# Side-chain swaps in a nanobody against 4-carboxymuconolactone decarboxylase

The target was 4-carboxymuconolactone decarboxylase from Alphaproteobacteria.

Target sequence: MSTKDDFERGVEVRSTLFGEERTRQSLANRDPLNERFQELLTSYCFGSLWGRDGVAWRDRSLMTMAIVAAQHRFPEFETHVKLALRNGCEREVIIELVRHLAIYCGIPTGLEAFRTVQRVFQDSAAPGSN

Starting nanobody, numbered sequentially along the chain: EVQLVESGGGLVQPGGSLRLSCAASGRSIRFYAMGWFRQAPGQEREFVALIIDQLRKIDYSDSAKGRFTISRDNAKNTVYLQMNSLKPEDTGVYFCAAERIHGEEFSYWGQGTQVTVSS

The predicted pose of the binder on its target:
């Protein structure tokens, strides 16, 4: 009951967060290693965490951005800055997150986070501006 | 598929209040943007209120702001519109609408409930 329900909920949540086509492509890969990993990711991350009641996706995006930046996972941080904007995080709140990182994780971490946020904000505002 | 059924409409005098309900079935509204729209006779359907719980987002039309409150009860899979200080221009059929979060247009609509504000 719970594992199958978690997977079905996970597909719905993942598709809503990252897009139906992207989710379909990830789940359609029949490589045995990828299939087991995608089932775990879909059920556990999306079904059993993001799909839970009690904490809005906006707030989950703030948590995730902080965690991945603190661990210096900046490609993942960039992905989650973009998702946070889609999930309703205001730009000003994301800048406050950068300030938190600078204080609690050190200025170099804060600077890298700032550069990433700045790039995402510029890409959102002005496509093709060299 | 999401099915939506509105209730709570009726006849009320100017200055009065009504509370509309929208019962959803088929899917949990947790992952949906939920809205209220209204349509007066001979006019186009117009936006009244929007709630997207997962995005901490609530929006109102200018005419609703300050007088109407949208809310939701996820356990009952129901969305509400509390309408206070009603005016004759609020008269119309009120529709509940839903769309998957990040969707472009509302795809699911209820049948509507009539609200009439007159002396």
């Amino acid at each position: 009951m719970s594992t199958k329900d978690d997977f079905e909920r996970g597909v719905e949540v993942r598709s809503t967060l990252f897009g139906e086509e992207r989710t379909r492509q990830s789940l359609a890969n029949r490589d045995p290693l990828n299939e087991r990993f995608q089932e775990l990711l879909t059920s556990y991350c999306f079904g059993s965490l993001w799909g839970r009641d009690g904490v809005a996706w906006r707030d989950r995006s703030l948590m995730t951005m902080a965690i991945v930046a603190a661990q210096h996972r900046f490609p993942e941080f960039e992905t989650h800055v973009k998702l946070a904007l889609r999930n309703g995080c205001e730009r000003e709140v994301i800048i406050e997150l950068v300030r938190h990182l600078a204080i609690y994780c050190g200025i170099p971490t804060g600077l890298e986070a700032f550069r990433t946020v700045q790039r995402v904000f510029q890409d959102s505002a002005a496509p093709g501006s060299n | 598929e999401v099915q939506l059924v509105e209730s709570g409409g009726g006849l009320v005098q100017p200055g009065g209040s009504l509370r509309l309900s929208c019962a959803a079935s088929g899917r949990s509204i947790r992952f949906y943007a939920m809205g209220w729209f209204r349509q007066a006779p001979g006019q186009e359907r117009e936006f009244v209120a929007l709630i997207i719980d997962q995005l901490r987002k609530i929006d109102y039309s200018d005419s609703a702001k300050g007088r109407f409150t949208i809310s939701r009860d996820n356990a009952k899979n129901t969305v509400y519109l509390q309408m206070n200080s009603l005016k004759p221009e609020d008269t119309g059929v009120y529709f509940c609408a839903a769309e998957r979060i990040h969707g472009e247009e509302f795809s699911y609509w209820g049948q509507g409930t009539q609200v009439t504000v007159s002396s």

Every structure and binding outcome described here was computed, and none was measured.

## Asp53Trp + Arg100Tyr + His102Tyr

Asp53Trp + Arg100Tyr + His102Tyr gave a better predicted binder than the starting nanobody and became the template for further swaps. In CDR2, Trp53 rested against target Ala56, which the aspartate had only grazed. In CDR3, both tyrosines kept the old contacts with target Thr16, and Tyr102, like the histidine, lay against target Arg86 and hydrogen-bonded to Asn87. Binder Phe31 also traded target Arg9 and Gly51 for Thr16. The larger rings may have buried more surface, but no single swap could be credited.

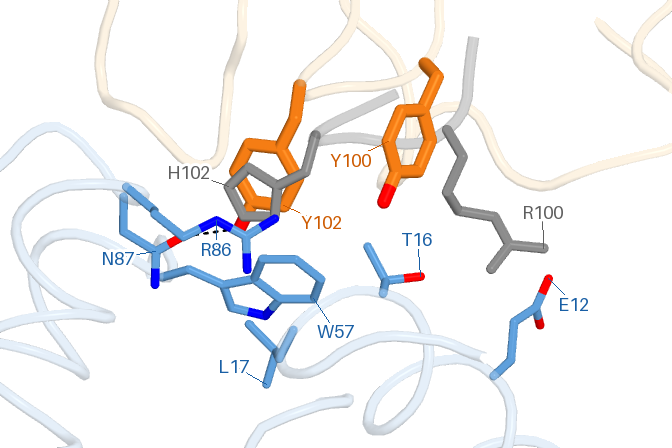
His102Tyr and Arg100Tyr near target Thr16, Arg86 and Asn87, with old side chains gray, new ones orange and target residues blue. These views use one predicted model apiece and draw its polar contacts as dashes; the text counts only contacts that most of the models share.

## Tyr102Lys

The Tyr102Lys variant was predicted to bind more weakly than the template. The tyrosine's contacts with target Thr16, Arg86 and Asn87 gave way to a positive charge close to Arg86. Lost packing, a lost hydrogen bond and repulsion probably all contributed, and Tyr102 stayed.

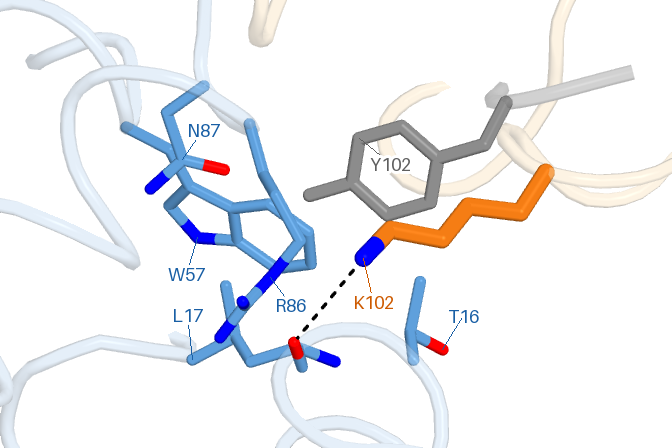
Tyr102Lys beside target Thr16, Arg86 and Asn87.

## Leu55Tyr

Leu55Tyr made the nanobody far less likely to bind, by the model. The CDR2 leucine had sat against target Asn87, whereas the variant could not be placed reliably on the target. A long, rigid phenol may have been too bulky for that spot.

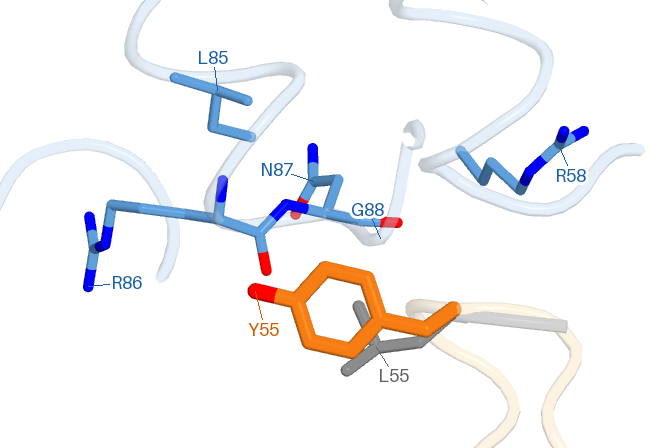
Leu55Tyr laid onto the template's pose, near target Arg58, Asn87 and Gly88.

## Leu55Ser

With Leu55Ser, the nanobody was a far poorer predicted binder. No dependable pose emerged, but a small, polar serine would presumably have given up leucine's packing against target Asn87. Together with the tyrosine result, this suggested a need for a medium-sized, nonpolar side chain.

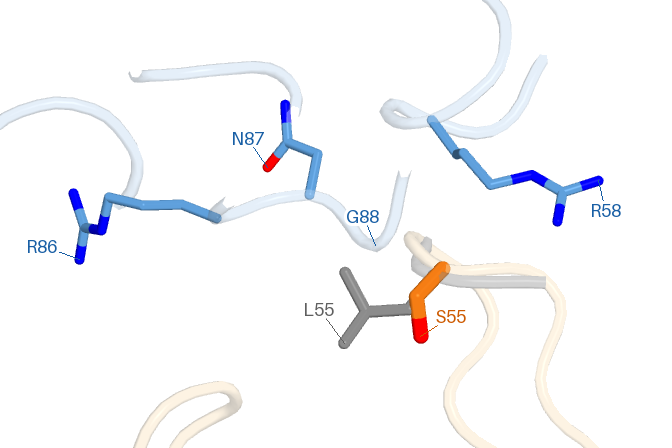
Leu55Ser with target Arg58, Arg86, Asn87 and Gly88.

## Leu55Phe + Tyr100Asn + Ile101Arg

Predicted binding was much weaker for Leu55Phe + Tyr100Asn + Ile101Arg. The three original residues had touched target Asn87, Thr16 and Trp57, respectively, and their replacements left the pose uncertain. The swap at binder position 55 was a plausible cause, although putting polar or charged groups at two CDR3 packing sites could also have hurt.

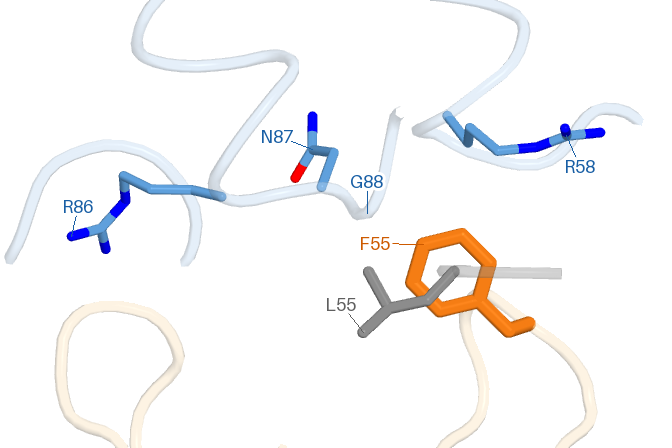
Leu55Phe near target Arg58, Asn87 and Gly88.

## Arg27His + Trp53Lys

By the model, Arg27His + Trp53Lys was far less likely to bind. In the template, Arg27 of CDR1 formed a salt bridge with target Glu12, and Trp53 covered target Ala56. The variant had no trustworthy pose. A mostly neutral histidine would be a poor partner for glutamate, and lysine lacks tryptophan's broad face, but the two effects could not be separated.

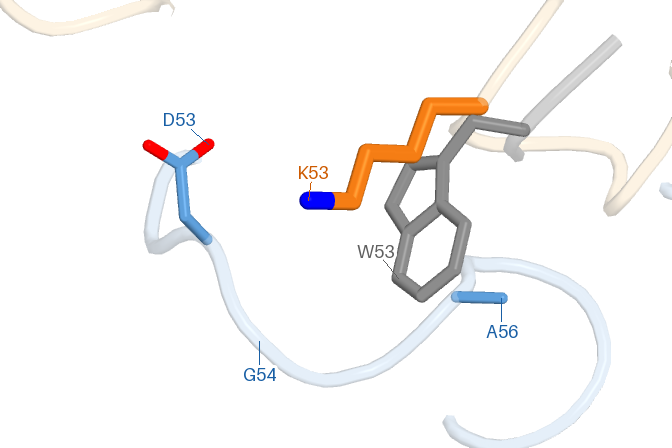
Binder Trp53Lys beside target Asp53, Gly54 and Ala56.

## Arg56Gly + Tyr100Arg + Tyr102Thr

Arg56Gly + Tyr100Arg + Tyr102Thr produced a much poorer predicted binder, with no settled placement. Binder Arg56 had lain along target Ala56 and Arg58 and paired with Asp59, which glycine has no side chain to do. The variant also lacked both CDR3 rings that had met target Thr16. Any of these losses might have been responsible.

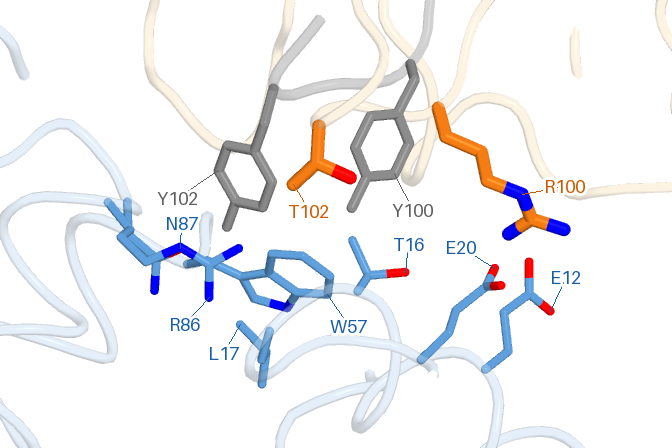
Tyr102Thr and Tyr100Arg near target Thr16, Glu20, Arg86 and Asn87.

## Arg30Glu

The Arg30Glu variant was predicted to bind far more weakly. This CDR1 arginine had been close to the like charge of target Arg9, but it also hydrogen-bonded to the backbone of target Gly51 and formed a salt bridge with target Asp53. Although the new pose was too uncertain to read, glutamate probably lost both bonds and repelled the aspartate, outweighing any attraction to Arg9.

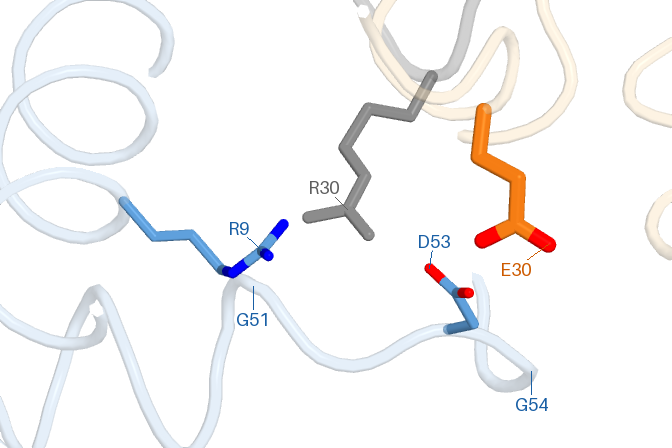
Arg30Glu among target Arg9, Gly51, Asp53 and Gly54.

## Glu99Arg

Glu99Arg was more likely to bind, by the model, and joined Trp53, Tyr100 and Tyr102 in the template. Neither glutamate nor arginine at this CDR3 position touched the target consistently, so the contacts did not explain the gain.

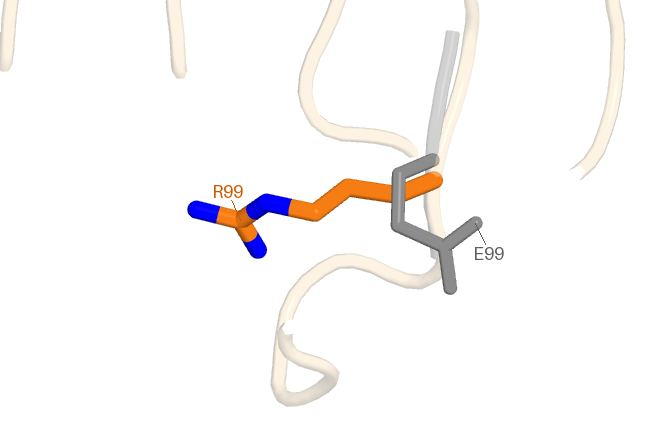
Glu99Arg, with no target residue near enough to be drawn.

## Leu55Asn + Arg56Lys

Against the updated template, Leu55Asn + Arg56Lys was a far poorer predicted binder. Asn55 still met target Asn87 and Gly88, as leucine did in this template. Lys56 kept the contact with target Ala56 and the salt bridge to Asp59, but no longer lay against Arg58. Such modest changes only partly explained so large a drop. Asparagine may also have been costly to bury, since its amide must shed water.

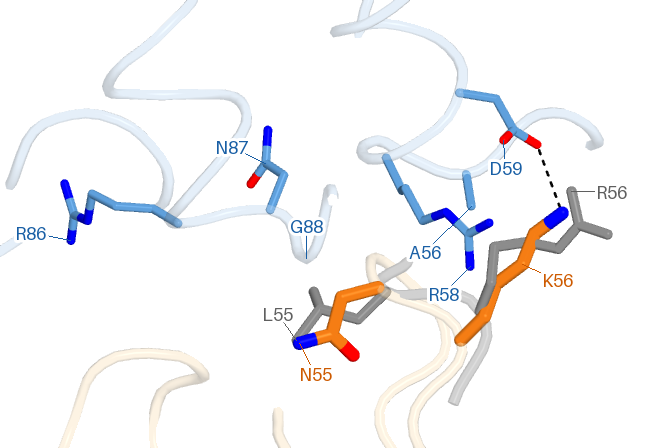
Arg56Lys and Leu55Asn with target Ala56, Arg58, Asp59 and Asn87.

## Arg30Gln + Phe31Ile

Arg30Gln + Phe31Ile was predicted to bind more tightly, and both CDR1 swaps were carried forward. Gln30 only brushed the target, giving up arginine's bonds to Gly51 and Asp53 but also removing a positive charge from beside Arg9. Ile31 kept phenylalanine's contacts with target Glu12 and Thr16 and lost those with Val13 and Trp57.

New hydrogen bonds ran from the backbone of binder Ser28 to target Glu12 and from binder Gln54 to target Trp57, although binder Arg56 now came near the like charge of target Arg58. The smaller pair may have let neighboring residues settle more favorably, but neither swap was tested alone.

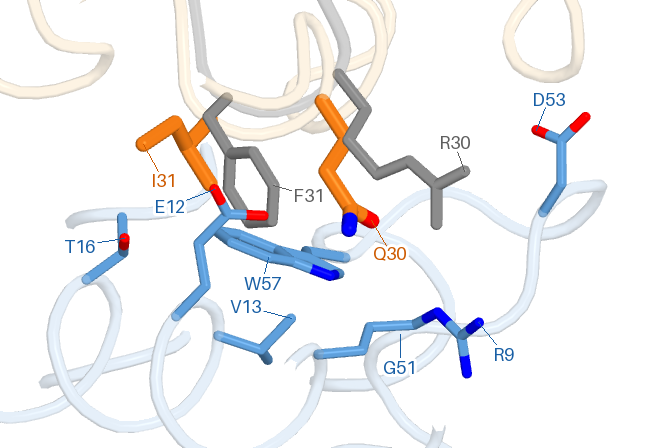
Phe31Ile and Arg30Gln near target Arg9, Glu12, Val13, Thr16 and Trp57.

## Ile101Ser

Ile101Ser left the nanobody much less likely to bind, by the model. Isoleucine had pressed against target Trp57, while serine made no lasting contact. The hydrogen bond from binder Ser28 to target Glu12 also disappeared, as did the contact of binder Ile31 with target Thr16. Nonpolar packing on the tryptophan therefore seemed to help seat CDR1 as well as CDR3.

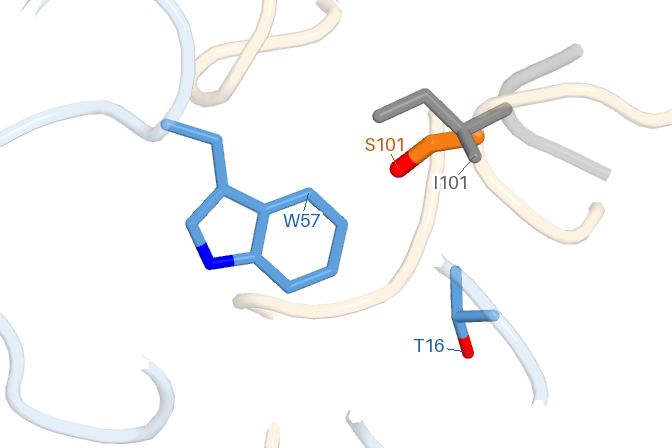
Ile101Ser beside target Thr16 and Trp57.

## Tyr100Arg

Tyr100Arg, which restored the starting residue, was predicted to bind far more weakly. Tyrosine had rested on target Thr16 and hydrogen-bonded to its backbone. Arginine instead formed a salt bridge with target Glu20, and the pose shifted. Some new contacts appeared, but binder Ile31 lost target Thr16, binder Trp53 lost target Gly54, and binder Gln54 lost a hydrogen bond to the backbone of target Trp57. In this template, the new ion pair apparently did not repay the disturbed fit.

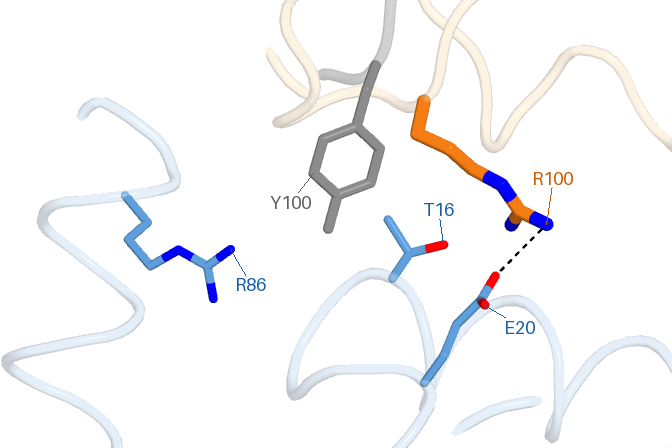
Tyr100Arg with target Thr16, Glu20 and Arg86.

## Trp53Asn + Leu55Asn + Tyr100Thr

Trp53Asn + Leu55Asn + Tyr100Thr yielded a far poorer predicted binder whose position on the target was unresolved. In the template, Trp53 covered target Gly54 and Ala56, Leu55 met target Asn87, and Tyr100 held target Thr16. Three small, polar replacements probably removed too much packing surface, though their individual shares were unknown.

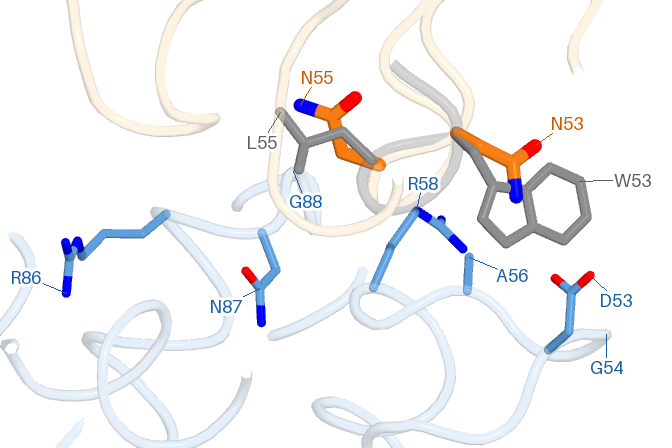
Binder Leu55Asn and Trp53Asn near target Gly54, Ala56 and Asn87.

## Ser28Gly + Leu55Tyr + Ile101Phe

For Ser28Gly + Leu55Tyr + Ile101Phe, the model made binding far less likely and offered no reliable pose. Leu55Tyr, beside target Asn87, had already been damaging alone and may have sufficed here. Glycine might also have loosened the backbone that bonded to target Glu12, and phenylalanine might have fitted target Trp57 less well than isoleucine.

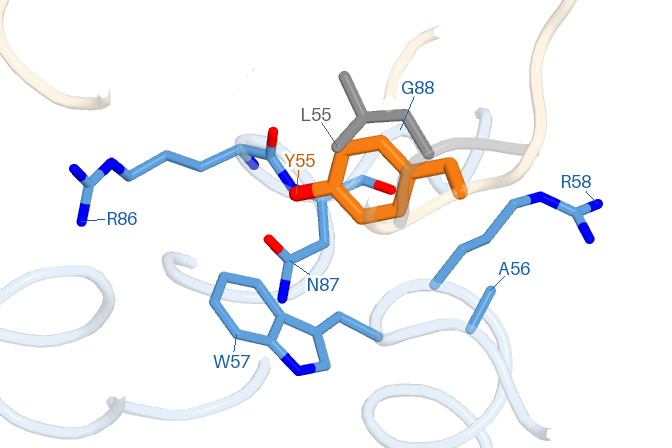
Leu55Tyr, with the variant laid onto the template's pose, near target Arg58, Arg86 and Asn87.

## The resulting design

The best design was the template carrying Arg30Gln + Phe31Ile + Asp53Trp + Glu99Arg + Arg100Tyr + His102Tyr. It was a far better predicted binder than the starting nanobody, and its interface was modelled with confidence.

Final sequence: EVQLVESGGGLVQPGGSLRLSCAASGRSIQIYAMGWFRQAPGQEREFVALIIWQLRKIDYSDSAKGRFTISRDNAKNTVYLQMNSLKPEDTGVYFCAARYIYGEEFSYWGQGTQVTVSS

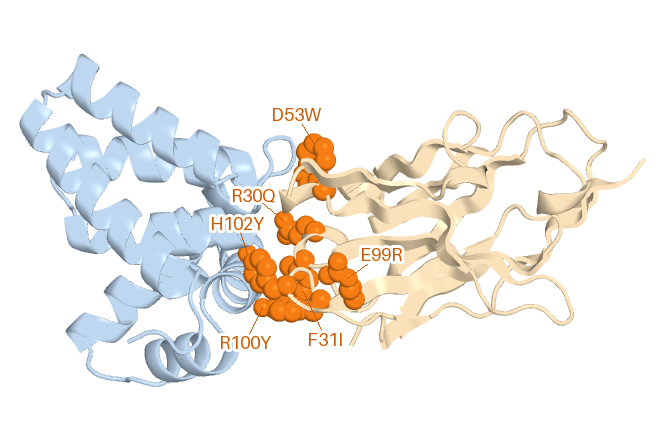
The whole final complex, with the target pale blue, the binder pale orange and the side chains that differ from the start as orange spheres.

## What the predictions favored

The predictions favored a CDR2 fitted closely to the target stretch from Gly54 to Asp59. Binder Gln54, which was never swapped, made backbone hydrogen bonds with target Trp57 and Arg58. Around it, the preferred binder had a broad aromatic at 53 over target Gly54 and Ala56, leucine at 55 against target Asn87, and arginine at 56 paired with target Asp59. The case for Leu55 was the firmest, since binder positions 53 and 56 changed only in combinations. Framework Arg72 and Asn74, both untested, contacted target Asp53.

In CDR3, the model preferred tyrosine at 100 on target Thr16, nonpolar isoleucine at 101 on target Trp57, and tyrosine at 102 spanning target Thr16, Arg86 and Asn87. Arginine was favored over glutamate at binder position 99 without an evident contact. In CDR1, neutral Gln30 and aliphatic Ile31 were favored as a pair, with the Ser28 backbone bonded to target Glu12.

The swaps to avoid, by these predictions, were bulky rings or small polar groups at binder position 55, serine at 101, a negative charge at 30, and a positive charge at 100 or 102.